Mutating a minibinder against the flagellar protein FlgN

The target is the flagellar protein FlgN from Proteinivorax.

Target sequence: MVQKYLDKMLDKLEEQISLYGKLLKITEKKRDTLVQNAMEQLEEVVEIETKLVKEIADVEQERYSLQKQLAGQMNVPVEEVDTDKLVPLLNPEQKQRMDKATDDLRKSLSELSMLNQTNKKLLEQSLQMVQYSINYIAGEQNSEKTYSKKPNKKRSGGKFMDIQA

Starting binder sequence: MSKREEFKEEMEEIIDEFEEEEEEIEESPDDNPDDSIIRDFLRWDLRAEMLLLLFKLMKDILGDEETDEIFEKEYKLFKKKKNE

Folding the sequences together gives this model.
Amino acid sequence: MVQKYLDKMLDKLEEQISLYGKLLKITEKKRDTLVQNAMEQLEEVVEIETKLVKEIADVEQERYSLQKQLAGQMNVPVEEVDTDKLVPLLNPEQKQRMDKATDDLRKSLSELSMLNQTNKKLLEQSLQMVQYSINYIAGEQNSEKTYSKKPNKKRSGGKFMDIQA
Amino acid sequence: MSKREEFKEEMEEIIDEFEEEEEEIEESPDDNPDDSIIRDFLRWDLRAEMLLLLFKLMKDILGDEETDEIFEKEYKLFKKKKNE
């Protein structure tokens, strides 16, 4: 019945919130690492962050799959299964879980958004510094133009999407 | 053969490869309209990986000490311009 899918959706939502909490902590570490230019630590942080982001995506896909199943039980299109339609179906315990989960998610996403903007700026700065440094090294003696390596290009762009035929 | 030309060519190749991966993230079909923050994190994690590879390239060519000195010098210059 509808109640079974509501419980499963709440379980997935709470799992998602736990993952966002972990993401928030690693994103704070990413900021500290970028401020310190600690490149070895940044590699480790990025690996963890990427895994968490993919795990969150998987949980969100599972929650959407449950939403589609619930829509089928209700005989309505999935886009009509929104918060406004679900709230009246929740018992008091489920409503309390939903309210807490929704509030926790909003707080986490707000804080993540602010950290992400900071990390974008720090990363852009570091990328610009590296590119400028490489160009400075390449351009310091602009009078020497030796080319013996140019014909060696193997790639024209898309490298591992040409497996098909 | 110019070492500087090779260095710049390797940088450009690295950037091209990551830009292709970034396009794949943007072009992924998305049945869930709320995935924009996920996609944004993945995109910027790719850019962080690109930074790490470019930094390693500098170290391979210049050595650790000279790379660190250049990086610190450029950081001070960016701070100075930010306050103008």

All structures here were modeled, and every verdict on binding is a prediction drawn from those models rather than a measurement.

The first mutant combined D45I and F78N. The short version: better predicted binding. The binder's Asp45, in its second helix, had formed a salt bridge with target Lys30 and hydrogen bonded to Thr50, but it also sat close to the negative charge of target Glu49. Ile45 gave up those polar bonds and rested against target Glu49, Thr50 and Val53. Removing a charge clash and adding nonpolar surface may have outweighed the lost bonds. Binder position 78, in the third helix, only grazed target Gln125 before and after, though its share of the gain could not be separated. This mutant became the baseline.

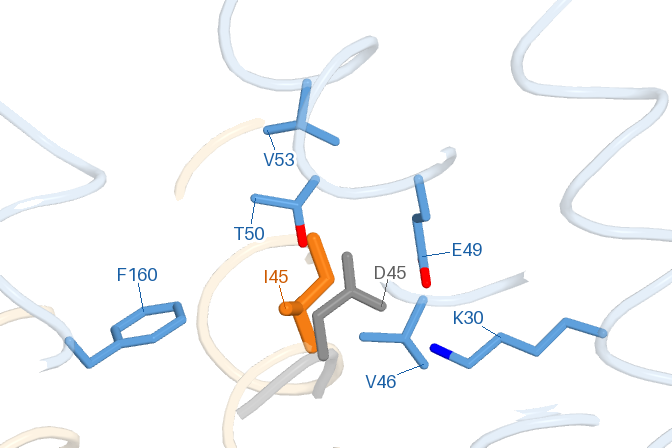
D45I beside target Lys30, Glu49, Thr50 and Val53, with the old side chain in gray, the new one in orange and target residues in blue. Here and below, any dashes link polar atoms that lie close in one sampled model; the text counts only contacts that most of the models share.

Next came F7Y with K81V, and this variant's predicted affinity for the target increased. In the binder's first helix, Phe7 had made no lasting contact, and Tyr7 only brushed target Ile134. Neither lysine nor valine at binder position 81 held on to the target, and binder Leu51 lost its contact with target Leu123. These contacts did not explain the improvement. Both mutations joined the baseline.

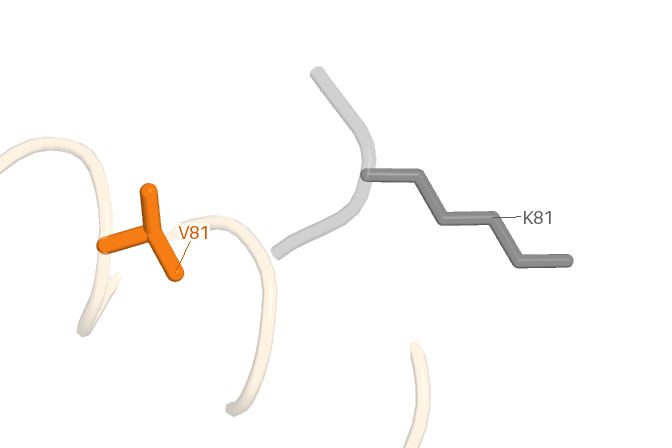
K81V, with the old binder laid onto the new pose and no target residue near enough to draw.

The F41Q and E49W mutant was expected to bind about as avidly as the baseline. Binder Phe41, in the second helix, had nestled among target Leu23, Val53, Leu112 and Asn116. Gln41 still touched Leu23 and Val53 and added hydrogen bonds to target Thr27, Glu49 and Asn116. The binder's own Glu49 had touched target Val46, and the larger tryptophan also reached Glu43 and Glu47. The pocket around binder position 41 has both greasy and polar walls, so it may accept either chemistry, or a gain from one mutation may have hidden a loss from the other. Neither was kept.

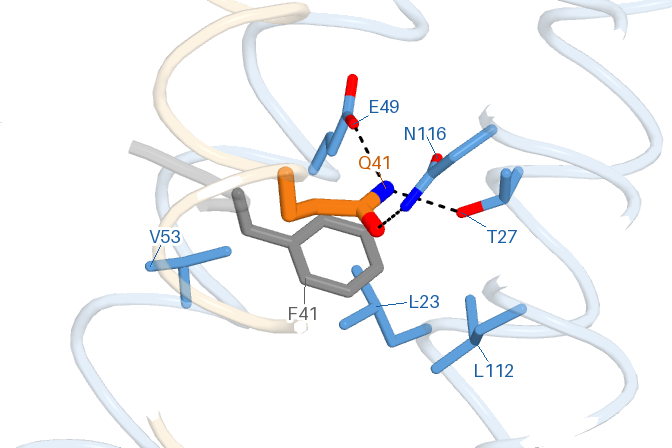
F41Q among target Leu23, Thr27, Glu49, Val53, Leu112 and Asn116.

For Y75I alone, the prediction was better binding. Tyr75, in the binder's third helix, had leaned on target Gln36, and Ile75 did the same. Elsewhere, binder Leu54 came into contact with target Val130. A more compact side chain may have let the helices settle closer to the target, although the local contacts showed no clear cause. Because it was made alone, this mutation could take the credit, and it entered the baseline.

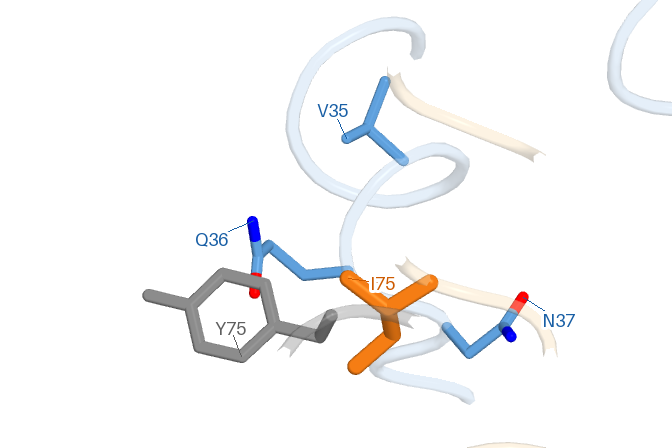
Y75I next to target Val35, Gln36 and Asn37.

With N32D and E74N, predicted affinity was maintained. Asn32, in a binder loop, had hydrogen bonded to the backbone of target Glu60. Asp32, whose charged side chain cannot donate such a bond, made no stable contact, and binder Asp34 now lay near the like charge of Glu60. In the third helix, replacing binder Glu74 with asparagine removed a hydrogen bond to target Asn37 but preserved packing against Met129. The lost bonds apparently mattered little, and the baseline stayed as it was.

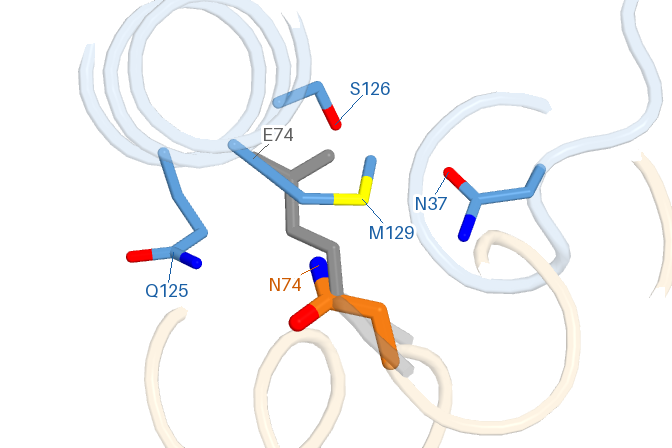
E74N near target Asn37, Gln125, Ser126 and Met129.

The R4E mutant was predicted to bind much as the baseline did. Arg4, near the start of the binder's first helix, had rested on target Ala138, and Glu4 touched both Ala138 and Gln141. Neither formed a salt bridge, which may be why reversing the charge made so little difference. The mutation was not adopted.

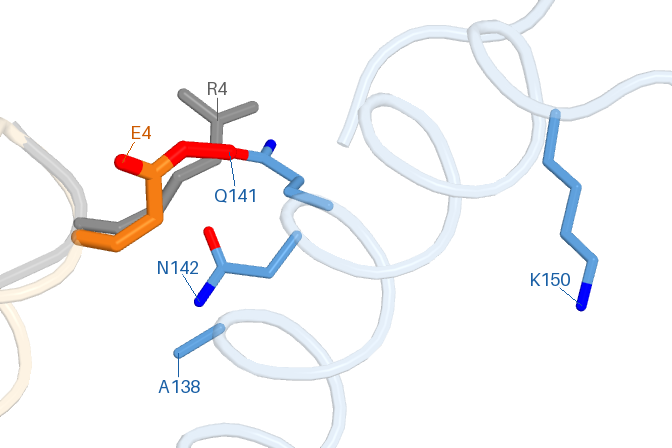
R4E with target Ala138, Gln141, Asn142 and Lys150.

The short version for I15T with R47L: worse predicted binding. Ile15, in the binder's first helix, had packed against target Gln131, and Thr15 hydrogen bonded to it instead. In the second helix, binder Arg47 had only skimmed target Leu123, Glu124 and Leu127, whereas Leu47 packed against the two leucines. Meanwhile, binder Trp44 lost its contact with Leu123, and binder Lys82 gained a salt bridge to target Asp32. The new contacts looked reasonable, but perhaps did not repay the packing lost at binder positions 15 and 44. Blame could not be assigned to either mutation, and both were dropped.

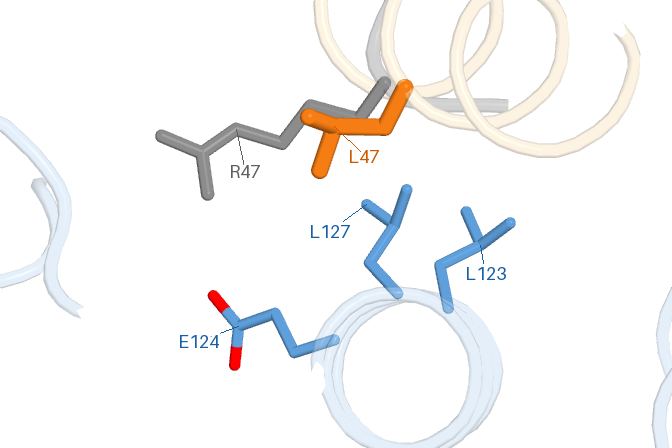
R47L facing target Leu123, Glu124 and Leu127.

When R4E and N32D were combined, computed affinity held steady. Binder Glu4 touched target Ala138 as the arginine had, and binder Asp32 again gave up the hydrogen bond to the backbone of target Glu60. This agreed with the earlier mutants and suggested that both positions were tolerant. The baseline was unchanged.

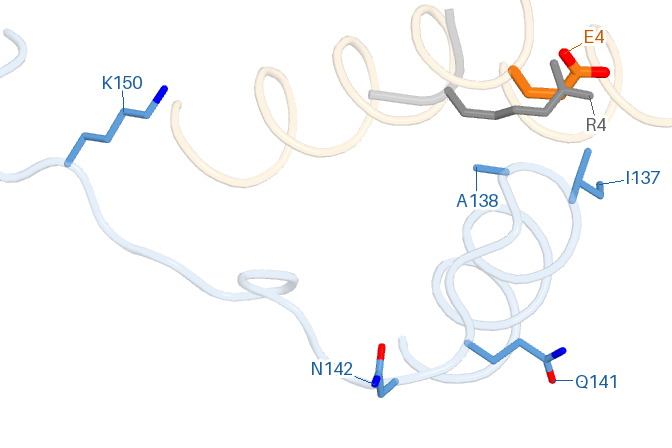
R4E near target Ile137, Ala138, Gln141 and Asn142.

The L62M mutant was expected to hold the target about as tightly as the baseline. Leu62, toward the end of the binder's second helix, had lain against target Ile137, and the more flexible methionine took over that contact. One nonpolar side chain seemed to serve as well as the other, and leucine was retained.

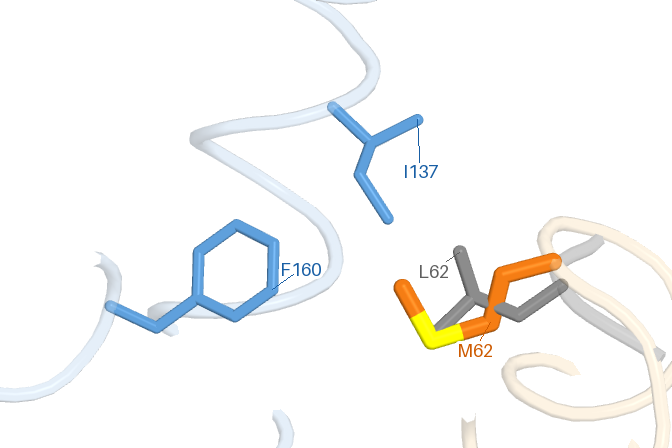
L62M with target Ile137 and Phe160.

For D34T, W44T and E74N together, the model pointed to better binding. Asp34, at the start of the binder's second helix, had hovered near the acidic target Glu60. Neutral Thr34 packed against it and hydrogen bonded to target Tyr20, while binder Asn32 made a hydrogen bond to Glu60. Binder Trp44 had spread over target Lys120, Leu123 and Glu124, whereas the much smaller Thr44 touched and hydrogen bonded to Asn116. Binder Asn74 again kept target Met129 and lost the bond to Asn37.

Since E74N had been part of an earlier neutral pair, the threonines were the likelier source of the gain, though neither was tested alone. As with D45I, an aspartate near a target glutamate had been removed, plausibly easing repulsion. All three mutations were carried into the baseline.

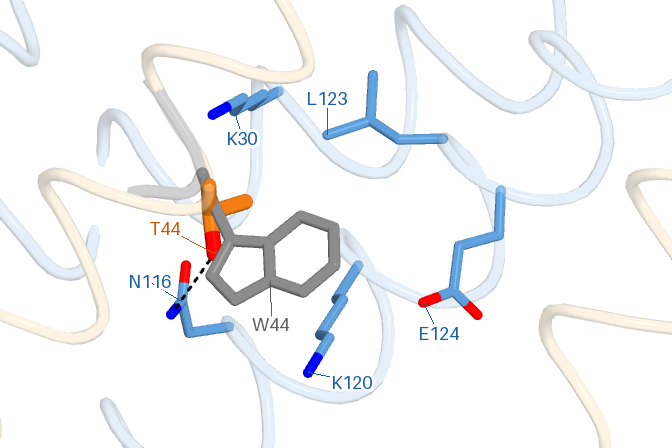
W44T with target Lys30, Asn116, Lys120, Leu123 and Glu124.

The predicted affinity of the S2R and L52T variant was essentially unchanged. Ser2, at the binder's N-terminal tip, had touched target Gln141, but Arg2 found no steady partner. Binder Leu52, in the second helix, had packed against target Met39, Leu42 and Glu43, and the shorter threonine reached only Glu43. The contacts did not reveal why losing this nonpolar packing cost so little. Neither mutation was kept.

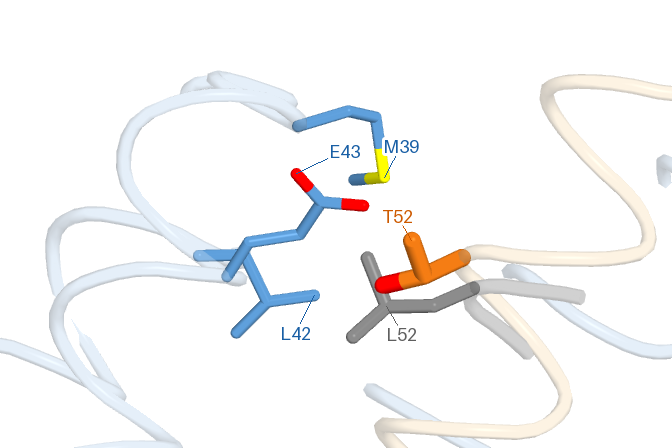
L52T beside target Met39, Leu42 and Glu43.

On its own, N32D was predicted to bind just as the baseline did. The binder loop lost its hydrogen bond to target Glu60, but binder Thr34 formed one instead, and binder Ile37 reached target Tyr20. The neighbors may have compensated, although this substitution had also appeared harmless before Thr34 was present. Asn32 stayed.

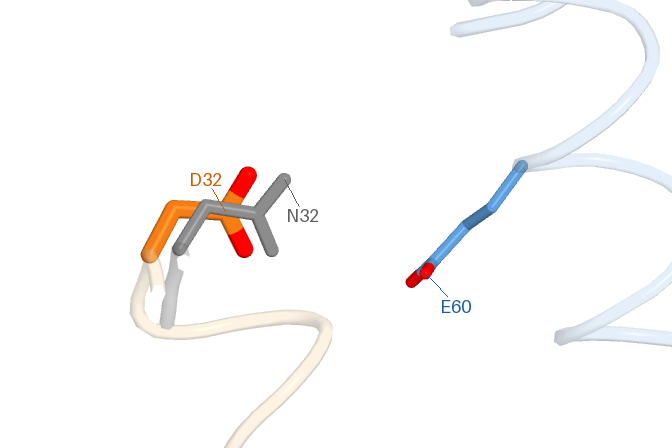
N32D and target Glu60.

The short version for R47Q with L52I: weaker predicted binding. In this baseline, binder Arg47 formed a salt bridge with target Glu124 and lay against Lys120 despite their like charges. Gln47 lost both contacts and touched Leu123 instead. Binder Ile52 kept target Leu42 and Glu43 but lost Met39, and packing also slipped at binder Ile15, Leu51 and Ile61.

An even smaller residue at position 52 had been tolerated, so suspicion fell on the loss of Arg47, a feature shared with the earlier weakened mutant. The salt bridge could not be the whole story, however, because it had been absent from that earlier baseline, and Arg47 was never changed alone. The pair was discarded.

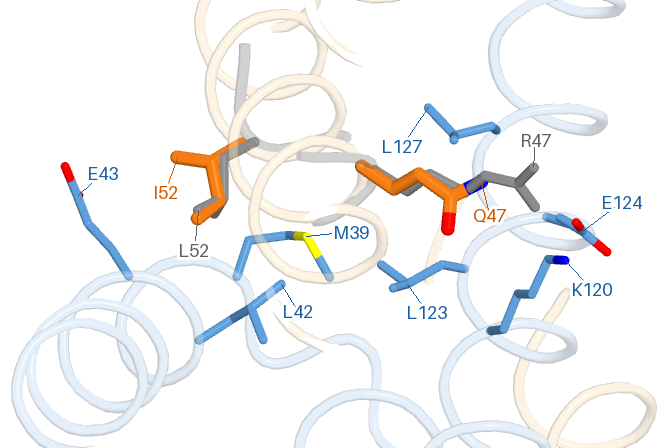
R47Q and L52I with target Met39, Leu42, Glu43, Lys120, Leu123, Glu124 and Leu127.

R4Y left the modeled affinity about where it was. Binder Tyr4 lay on target Ile137, Ala138 and Gln141, just as Arg4 did in this baseline, and binder Glu5 gained a hydrogen bond to target Asn142. Basic, acidic and aromatic side chains had now fared alike here, suggesting that the site offered little chemical selectivity. Arginine remained.

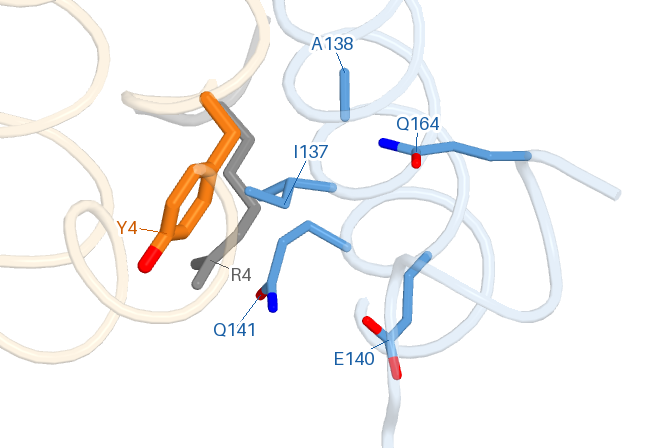
R4Y near target Ile137, Ala138, Glu140 and Gln141.

The L62I mutant was expected to bind as avidly as the baseline. Isoleucine preserved the binder's contact with target Ile137, as methionine had, so the exact shape of this nonpolar side chain seemed unimportant. It was not carried forward.

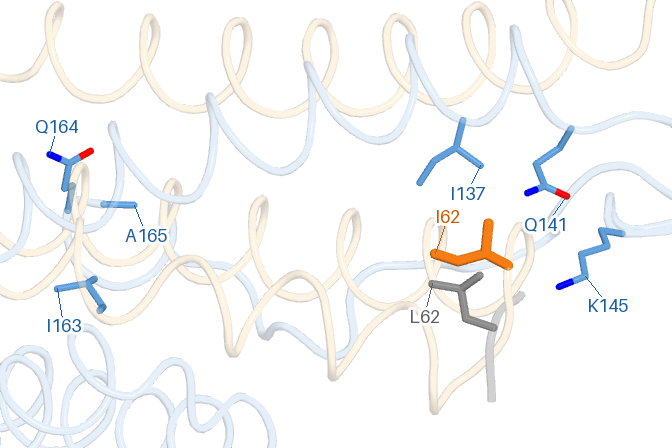
L62I near target Ile137, Gln141 and Lys145.

The best design overall carried F7Y, D34T, W44T, D45I, E74N, Y75I, F78N and K81V. It was predicted to bind far better than the starting design, and its interface was modeled with confidence.

Final binder sequence: MSKREEYKEEMEEIIDEFEEEEEEIEESPDDNPTDSIIRDFLRTILRAEMLLLLFKLMKDILGDEETDEIFEKNIKLNKKVKNE

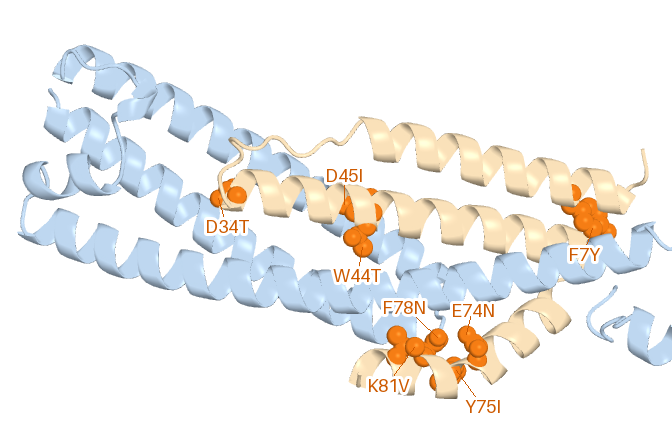
The final complex, with the target in pale blue, the binder in pale orange and side chains that differ from the start as orange spheres.

For this target, the predictions favored a largely nonpolar face along the binder's second helix. Binder Ile37, Ile38 and Phe41 covered the region around target Leu23, Ile56, Leu109 and Leu112. Binder Leu51, Leu54, Phe55 and Met58, joined by Phe71 from the third helix, covered target Met39, Leu123, Leu127 and Val130. Most of these were never mutated, so their importance was inferred from contacts. In the final model, binder Asn78 hydrogen bonded to target Asn37 and the backbone of Leu34 and Val35, and binder Val81 packed against target Leu122, contacts not seen when those mutations were introduced.

The favored designs had uncharged side chains facing the target's glutamates, with isoleucine at binder position 45 near Glu49 and threonine at 34 near Glu60. They also had a small hydrogen-bonding residue at binder position 44 for target Asn116, and isoleucine rather than tyrosine at 75. Binder positions 4 and 32 tolerated the changes tried, and 62 accepted each nonpolar residue offered. Although only paired mutations supported these cautions, the predictions argued against aspartate at binder positions 34 and 45, and against giving up the binder's Arg47 or, less clearly, its Ile15.